# Notebook: a nanobody against a GIY-YIG domain

The target was a GIY-YIG domain-containing protein from Pseudomonadota. Everything said here about structure and binding was computed; none of it was measured.

Target sequence: MQKQPCVYFLSSVNKNALYIGVTSNLKKRVWLHKSNAVNGFSKRYQTHELIYFELYSTMDLAIAREKQVKKWRRQWKNELVDTHNPEWLDLYLSL

The binder was a nanobody, numbered sequentially along the chain.

Starting design: DVQLVESGGGSVQAGGSLRLSCAASGRTFGISRMAWFRQAPGKEREFVVAIIWLTGRASYADSVKGRFTISVDNAKDTVYLQMNSLKPEDTAVYYCAAQQLGTRDRDYYDYWGLGTQVTVSS

Predicted starting complex, target first:
Amino acid sequence: MQKQPCVYFLSSVNKNALYIGVTSNLKKRVWLHKSNAVNGFSKRYQTHELIYFELYSTMDLAIAREKQVKKWRRQWKNELVDTHNPEWLDLYLSL
Amino acid sequence: DVQLVESGGGSVQAGGSLRLSCAASGRTFGISRMAWFRQAPGKEREFVVAIIWLTGRASYADSVKGRFTISVDNAKDTVYLQMNSLKPEDTAVYYCAAQQLGTRDRDYYDYWGLGTQVTVSS
């Protein structure tokens, strides 16, 4: 099993809520969110649509990026998604 | 890093077709978008088409809609540009470009090929 550190964005269906996380196994982690197996914000607001992610060589780099992006205004987070996934499609099945 | 190599350019009569290829190598799993640009002598480089690597969704410049089709072969890390109904105005050097995930600047491309010449005679 190969680990791939990444930062990911999940969205609610109506796009009002965004969840930002970090993982080394994106497909498994998003599946857990979709199954409501991750307590807290994601379960409460049903952020199940994988709309964006970034890949990193190490978890340290991914964690640093996640901390940076979490502090951004919502507009800048939206710009990342608009740049790379302008239709805001759920990318999960494309993994 | 990523290296991009274009091929398939050449000369053709107006109304003809050509198929360009762009082979990507290196760290390709981080590519977000692939695009074709073109530049005719004495003109600025212009956008032709882009495709989102993961979803296959494409956007075309108005001047090529209905004539050009972009596609991706993920197994070969290669993007194709099928150019039909070619016009003399399509004559240019065609460049392949790739954008990595992470930027908020839609117009910035991280990697560029050296280009392939397309010449369309009247």

The starting nanobody sat across a mixed surface of the target: strand residues Tyr52 to Leu55, helix residues around Thr83 and His84, and loop residues from Pro86 to Leu91. In CDR1, Phe29 lay against target Leu55, Ser32 hydrogen-bonded to His84, and the Arg33 side chain hydrogen-bonded to the backbone of Thr83. In CDR2, Ile52 met Pro86, Leu54 filled a greasy area at Phe53, Leu91 and Ser94, and Arg57 formed a salt bridge with Glu87. In CDR3, Leu101 packed on Tyr52, Glu54 and His84, the backbones of Gly102 and Thr103 supplied hydrogen bonds, and Arg104 paired with Glu79 beside Trp72. This design was the first parent.

## Phe29Leu, Arg33Gly, Thr55Ile

This mutant ranked far lower than the parent, which was kept. Phe29 had packed on target Leu55, Arg33 had bonded to the Thr83 backbone, and Thr55 had only grazed Leu89 and Leu91. The mutant's placement was too uncertain to read new contacts. Glycine has no side chain to replace arginine's hydrogen bond, a possible contributor.

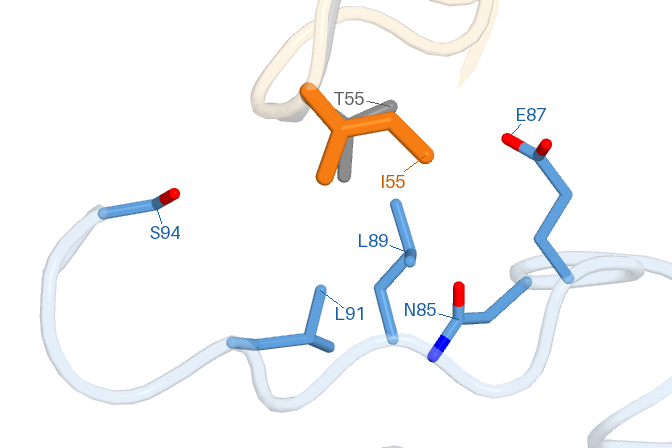
Thr55Ile laid onto the earlier pose, with the old side chain gray, the new one orange and target residues, including Leu89 and Leu91, blue. Here and below, any dashes link polar atoms that lie close in one sampled model; the text counts only contacts that most of the models share.

## Arg33Gln, Arg57Ser, Arg104Leu

The triple edit was predicted to be severely damaging, so the parent stayed. Three arginines were replaced: Arg33 at the Thr83 backbone, Arg57 at Glu87 and Leu89, and Arg104 at Trp72, Trp76, Glu79 and Leu80. No dependable new interface emerged. Leucine cannot form arginine's salt bridge with Glu79, which may have contributed.

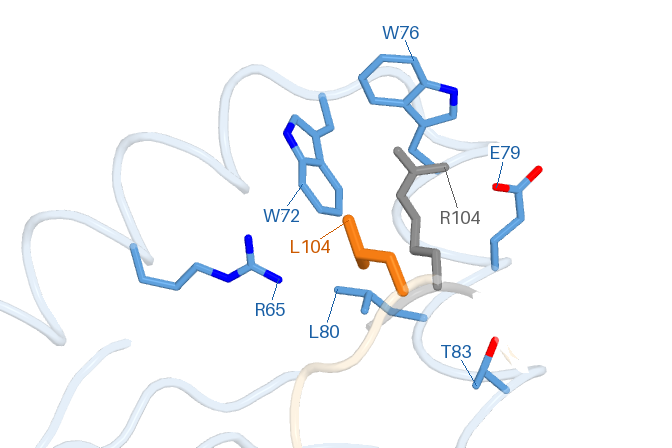
Arg104Leu laid onto the earlier pose, near target Trp72, Trp76 and Glu79.

## Arg33Ala, Thr55Tyr, Arg104Met

Predicted binding was far weaker than the parent's, and none of the edits was carried forward. Arg33 and Arg104 again gave up their side chains, while Thr55, at the edge of Leu89 and Leu91, became a large aromatic. The model did not settle on a reliable arrangement. Neither alanine nor methionine carries arginine's positive charge, a plausible part of the loss.

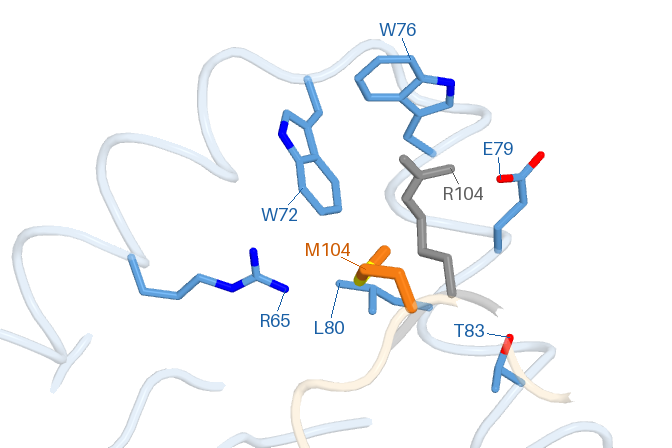
Arg104Met laid onto the earlier pose, near target Trp72, Glu79 and Leu80.

## Ser32Asp, Ile52Ser, Asp105Tyr

This mutant fell far below the parent, which remained in place. Ser32 had hydrogen-bonded to target His84, Ile52 had packed on Pro86, and Asp105 had just brushed Thr83. Their replacements could not be placed with confidence. Aspartate lacks serine's small hydroxyl, which may have mattered at His84, but the three edits could not be separated.

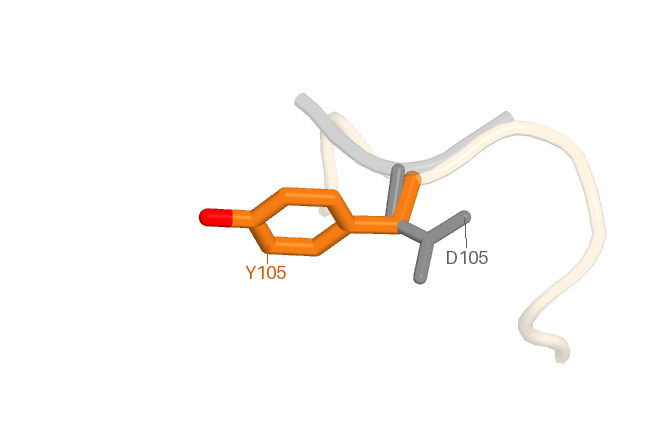
Asp105Tyr laid onto the earlier pose, with no target residue close enough to be drawn.

## Ser32Gly, Gly102Trp, Arg106Tyr

Predicted affinity decreased sharply, and the parent was retained. Ser32 had contacted His84, Gly102 had offered backbone hydrogen bonds to Tyr52, Arg65 and His84, and Arg106 had lightly touched Asp82 and Thr83. The mutant's contacts were unresolved. Tryptophan put a very bulky side chain where glycine had none, perhaps crowding that close backbone contact.

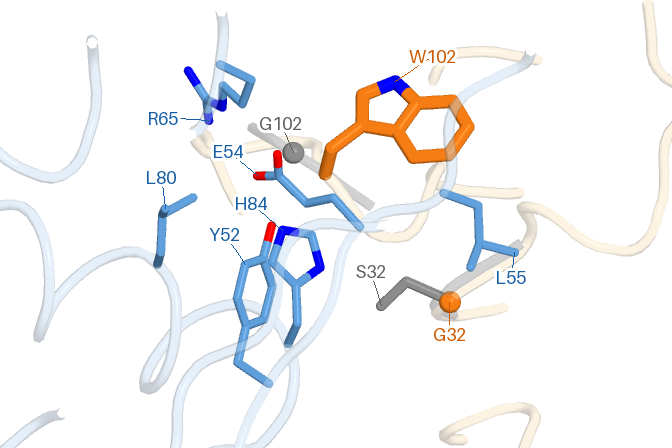
Gly102Trp and Ser32Gly laid onto the earlier pose, near target Tyr52, Arg65 and His84.

## Leu54Ile, Arg104Gln, Asp105Ala

The mutant ranked far lower, leaving the parent unchanged. Leu54 had packed on target Phe53, Leu91 and Ser94; Arg104 had held Glu79 and the tryptophans; Asp105 had made only slight contact with Thr83. No trustworthy replacement contacts could be assigned. Glutamine is polar but uncharged, so losing the attraction to Glu79 was one likely factor.

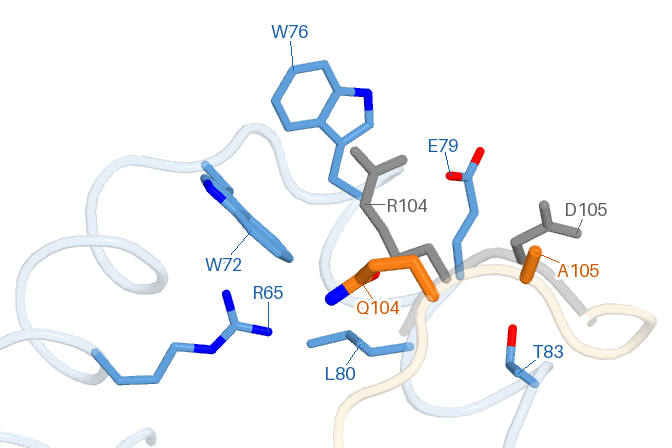
Arg104Gln and Asp105Ala laid onto the earlier pose, near target Trp72, Glu79 and Thr83.

## Arg57Ala, Gly102Ser

This pair was expected to reduce affinity by a large margin, and the parent stood. Arg57 had paired with target Glu87 and packed on Leu89, while Gly102 had bonded through its backbone to Tyr52, Arg65 and His84. The new interface was not predicted firmly. Even serine adds a side chain at position 102, which may have disturbed the tight fit.

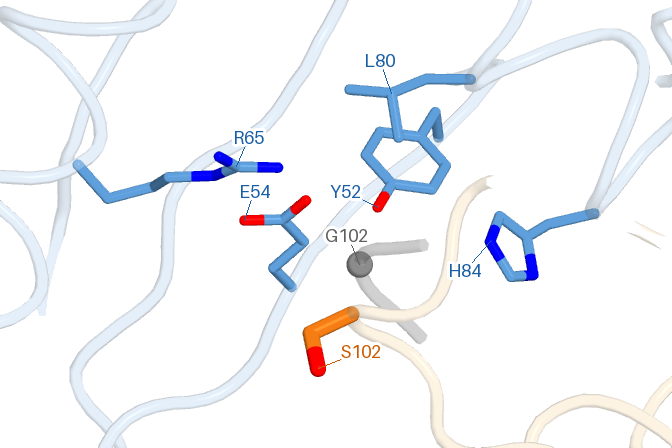
Gly102Ser laid onto the earlier pose, near target Tyr52, Arg65 and His84.

## Leu54Ser, Gly102Gln

Predicted binding was far weaker, and the parent was kept. Leu54 had covered Phe53, Leu91 and Ser94 on the target, and Gly102 had supplied its backbone bonds. Neither replacement had a dependable position. Glutamine's added bulk at 102 was a likely problem, although small, polar Ser54 was also a poorer match for a greasy surface.

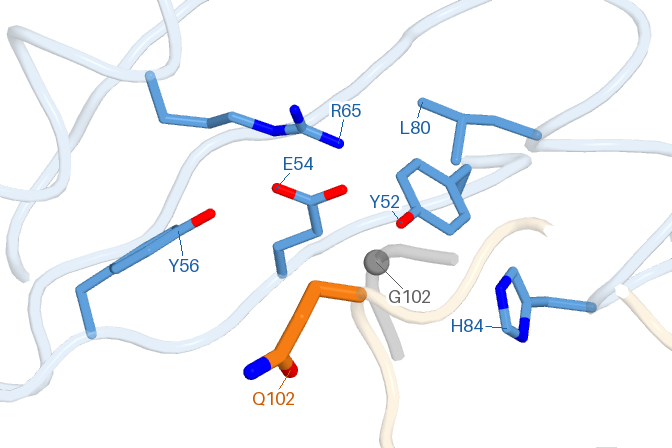
Gly102Gln laid onto the earlier pose, near target Tyr52, Arg65 and His84.

## Leu54Tyr, Gln99Lys, Leu101Phe

This mutant ranked plainly higher than the parent, and all three edits were carried forward. Tyr54 kept Phe53 and Ser94 and gained a backbone hydrogen bond to Ser94, but lost Leu91. Lys99 still packed on His84. Phe101 kept Leu101's contacts with Tyr52, Glu54 and His84 and added Phe53 and Leu91. Elsewhere, Phe29 gained Phe53 and Leu95, while Ile52 lost Pro86 and Gly102 kept only its bond to Tyr52. The larger aromatic at 101 probably helped by covering more greasy surface, though its share was not isolated.

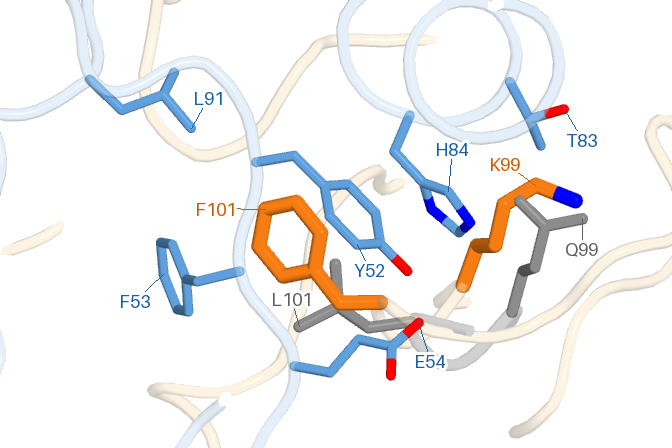
Leu101Phe and Gln99Lys, near target Tyr52, Phe53, His84 and Leu91.

## Gln100Leu, Phe101His, Arg106Gly

Against the new parent, this mutant ranked far lower and was dropped. Phe101 had packed on target Tyr52, Phe53, Glu54, His84 and Leu91; Gln100 and Arg106 had only skimmed His84 and Thr83. The altered loop had no clear placement. Histidine is smaller and more polar than phenylalanine, so it probably suited the greasy part of this surface less well.

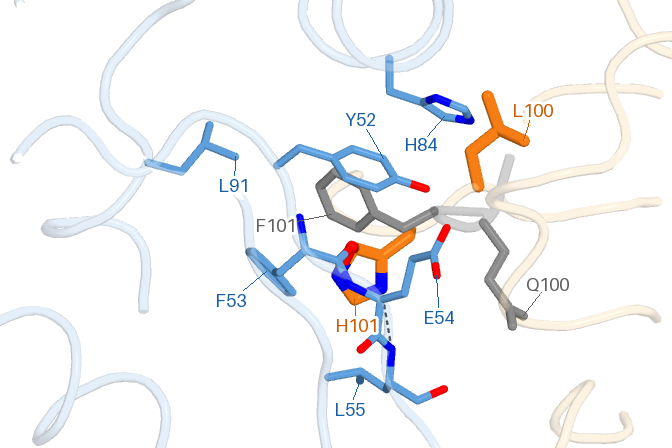
Phe101His and Gln100Leu, near target Phe53, His84 and Leu91.

## Ser32Asn, Gln100Ser, Gly102Leu

The combination was predicted to be strongly damaging, and the parent remained. Ser32 had bonded to His84, Gln100 had lightly touched the same residue, and the Gly102 backbone had bonded to Tyr52. None of the new contacts could be trusted. Leucine's bulk at 102 may again have intruded where glycine had allowed a close approach.

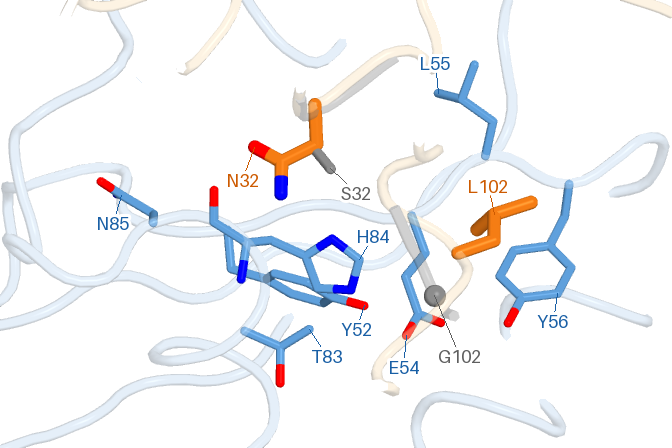
Gly102Leu and Ser32Asn laid onto the earlier pose, near target Tyr52 and His84.

## Phe101His, Gly102Leu

Predicted affinity fell far below the parent's, so neither edit was kept. The pair removed Phe101's broad packing from Tyr52 to Leu91 and replaced the neighboring glycine that bonded to Tyr52. The result had no well-defined interface. Lost aromatic surface and added bulk were both plausible causes, and this mutant could not tell them apart.

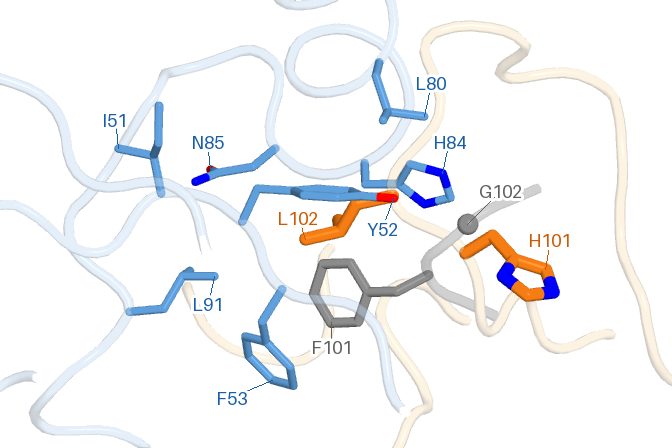
Phe101His and Gly102Leu laid onto the earlier pose, near target Tyr52, Phe53 and Leu91.

## Phe29Arg, Arg106Pro

This mutant was predicted to be advantageous, ranking plainly higher, and became the parent. Phe29 had packed on target Phe53, Leu55 and Leu95; Arg29 only grazed Gln4, Phe53 and Leu55. Pro106 kept the faint touch on Thr83 that Arg106 had made. The listed contacts did not explain the gain, since packing at 29 actually shrank.

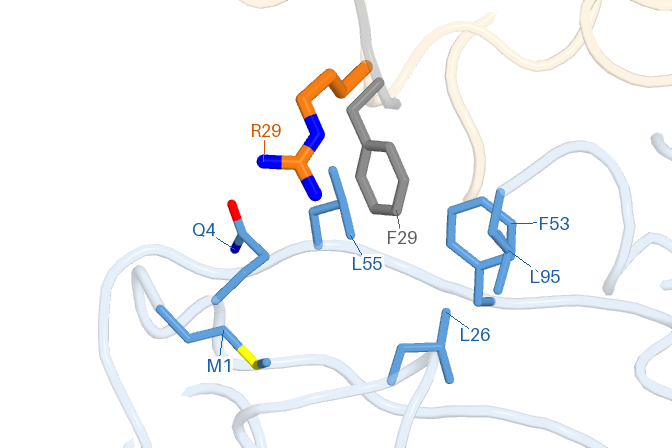
Phe29Arg, near target Gln4, Phe53, Leu55 and Leu95.

## Phe101Tyr, Thr103Asn

The mutant ranked far lower than its parent and was set aside. Phe101 had packed on Tyr52, Phe53, Glu54 and His84, and the Thr103 backbone had hydrogen-bonded to His84. No new contact could be assigned reliably. Tyrosine stays aromatic but adds a polar hydroxyl, which may have fitted poorly beside Phe53; the part played by Asn103 remained unknown.

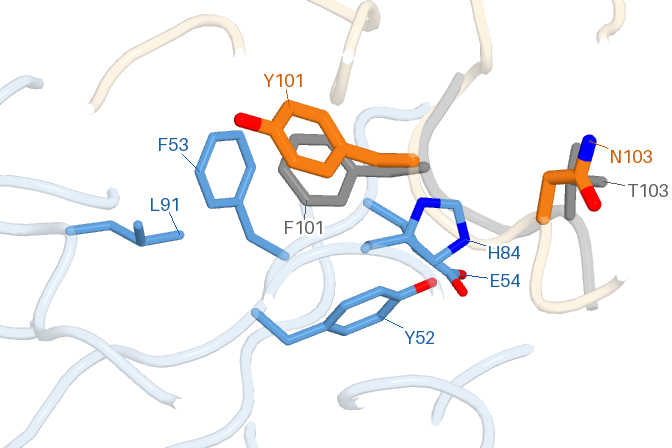
Phe101Tyr and Thr103Asn laid onto the earlier pose, near target Phe53, His84 and Leu91.

## Ile52Gly, Arg57Val, Gln100Leu

This mutant ranked far higher, and its three edits entered the parent. Ile52 had lightly touched His84 and Pro86, whereas Gly52 held no lasting contact. Val57 lost the salt bridge and Leu89 but still packed on Glu87, and Leu100 kept a slight touch on His84. Meanwhile, binder Arg33 gained packing on His84 and Pro86. Removing the bulk at 52 may have made room for Arg33, but the edits were not tested apart.

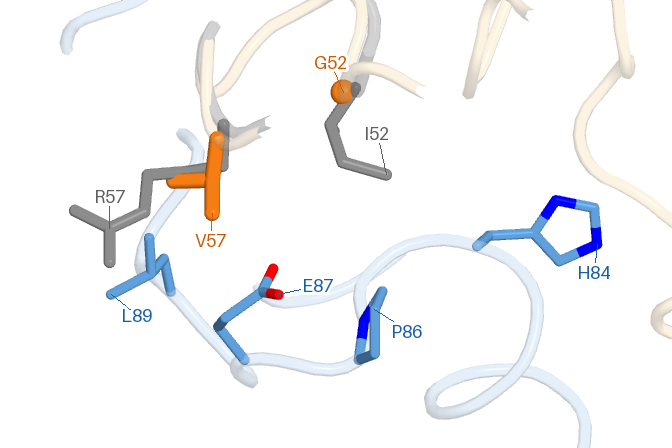
Arg57Val and Ile52Gly, near target His84, Pro86, Glu87 and Leu89.

## Val57Glu, Gly102Met, Arg104Val

The triple edit was expected to reduce affinity greatly, and the parent was retained. Val57 had packed on target Glu87, the Gly102 backbone had bonded to Tyr52, and Arg104 had by then packed only on Trp72. The mutant gave no secure interface. Glu57 would bring a negative charge beside target Glu87, a likely source of repulsion.

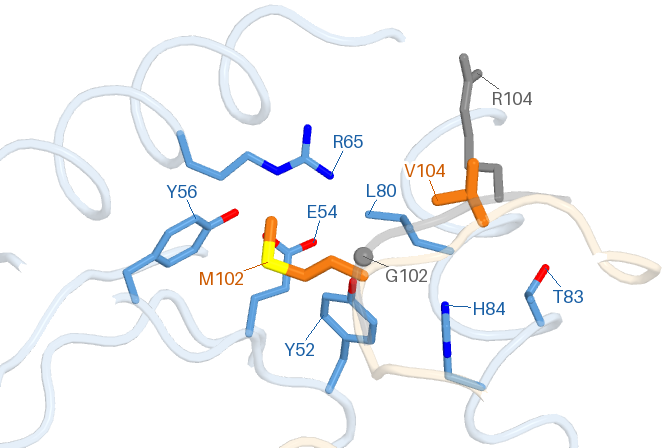
Gly102Met and Arg104Val laid onto the earlier pose, near target Tyr52, Trp72's neighbor region and His84.

## Tyr54Leu, Lys99Gln

Predicted binding was far weaker, so the parent kept Tyr54 and Lys99. Leu54 retained Phe53, Ser94 and the backbone bond to Ser94, and even regained Leu91. Gln99 kept His84 but lost Thr83, while Arg33 lost its packing on His84 and Pro86. These modest contact changes did not fully account for so large a drop.

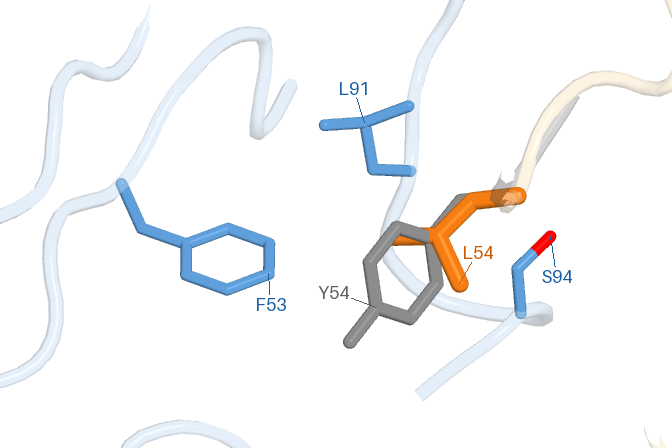
Tyr54Leu, near target Phe53, Leu91 and Ser94.

## The best design

The best design was the mutant that introduced Ile52Gly, Arg57Val and Gln100Leu. It also carried Phe29Arg, Leu54Tyr, Gln99Lys, Leu101Phe and Arg106Pro, and it ranked far higher than the starting design, with a confidently predicted interface.

Final design: DVQLVESGGGSVQAGGSLRLSCAASGRTRGISRMAWFRQAPGKEREFVVAIGWYTGVASYADSVKGRFTISVDNAKDTVYLQMNSLKPEDTAVYYCAAKLFGTRDPDYYDYWGLGTQVTVSS

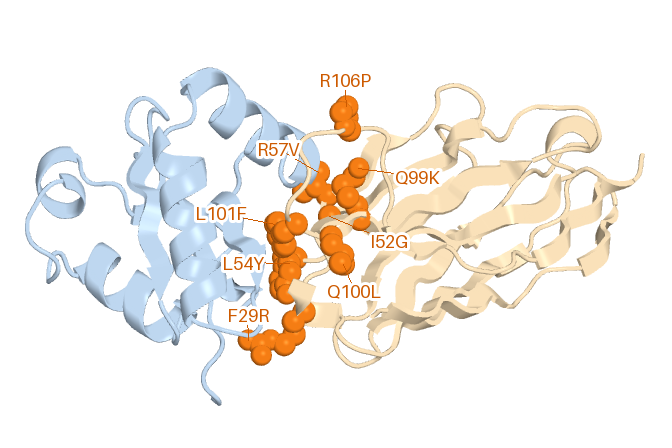
The whole final complex, with the target pale blue, the binder pale orange and the side chains that differ from the start shown as orange spheres.

## What this target wants from a binder

The predictions favored a broad aromatic at 101, where phenylalanine covered target Tyr52, Phe53, Glu54, His84 and Leu91; histidine and tyrosine appeared only in mutants that fell. They also favored glycine at 102, beside Tyr52. Every larger residue tried there came with a large loss, always alongside other edits.

Ser32 and Arg33 deserved caution around His84, Thr83 and Pro86, since no mutant replacing either ranked higher. Arg104 was likewise best left as a long, positively charged residue near Trp72, even though its salt bridge with Glu79 was absent from the final interface. Thr103, whose backbone met His84, was tested only once, in company.

Tyrosine at 54, against Phe53 and Ser94, and lysine at 99, by Thr83 and His84, were favored as a pair; their separate shares are unknown. At 57, small, greasy valine was accepted beside Glu87 without a salt bridge, while a negative charge there is best avoided. Glycine at 52 and arginine at 29 were also accepted, so neither position seemed to need a greasy side chain.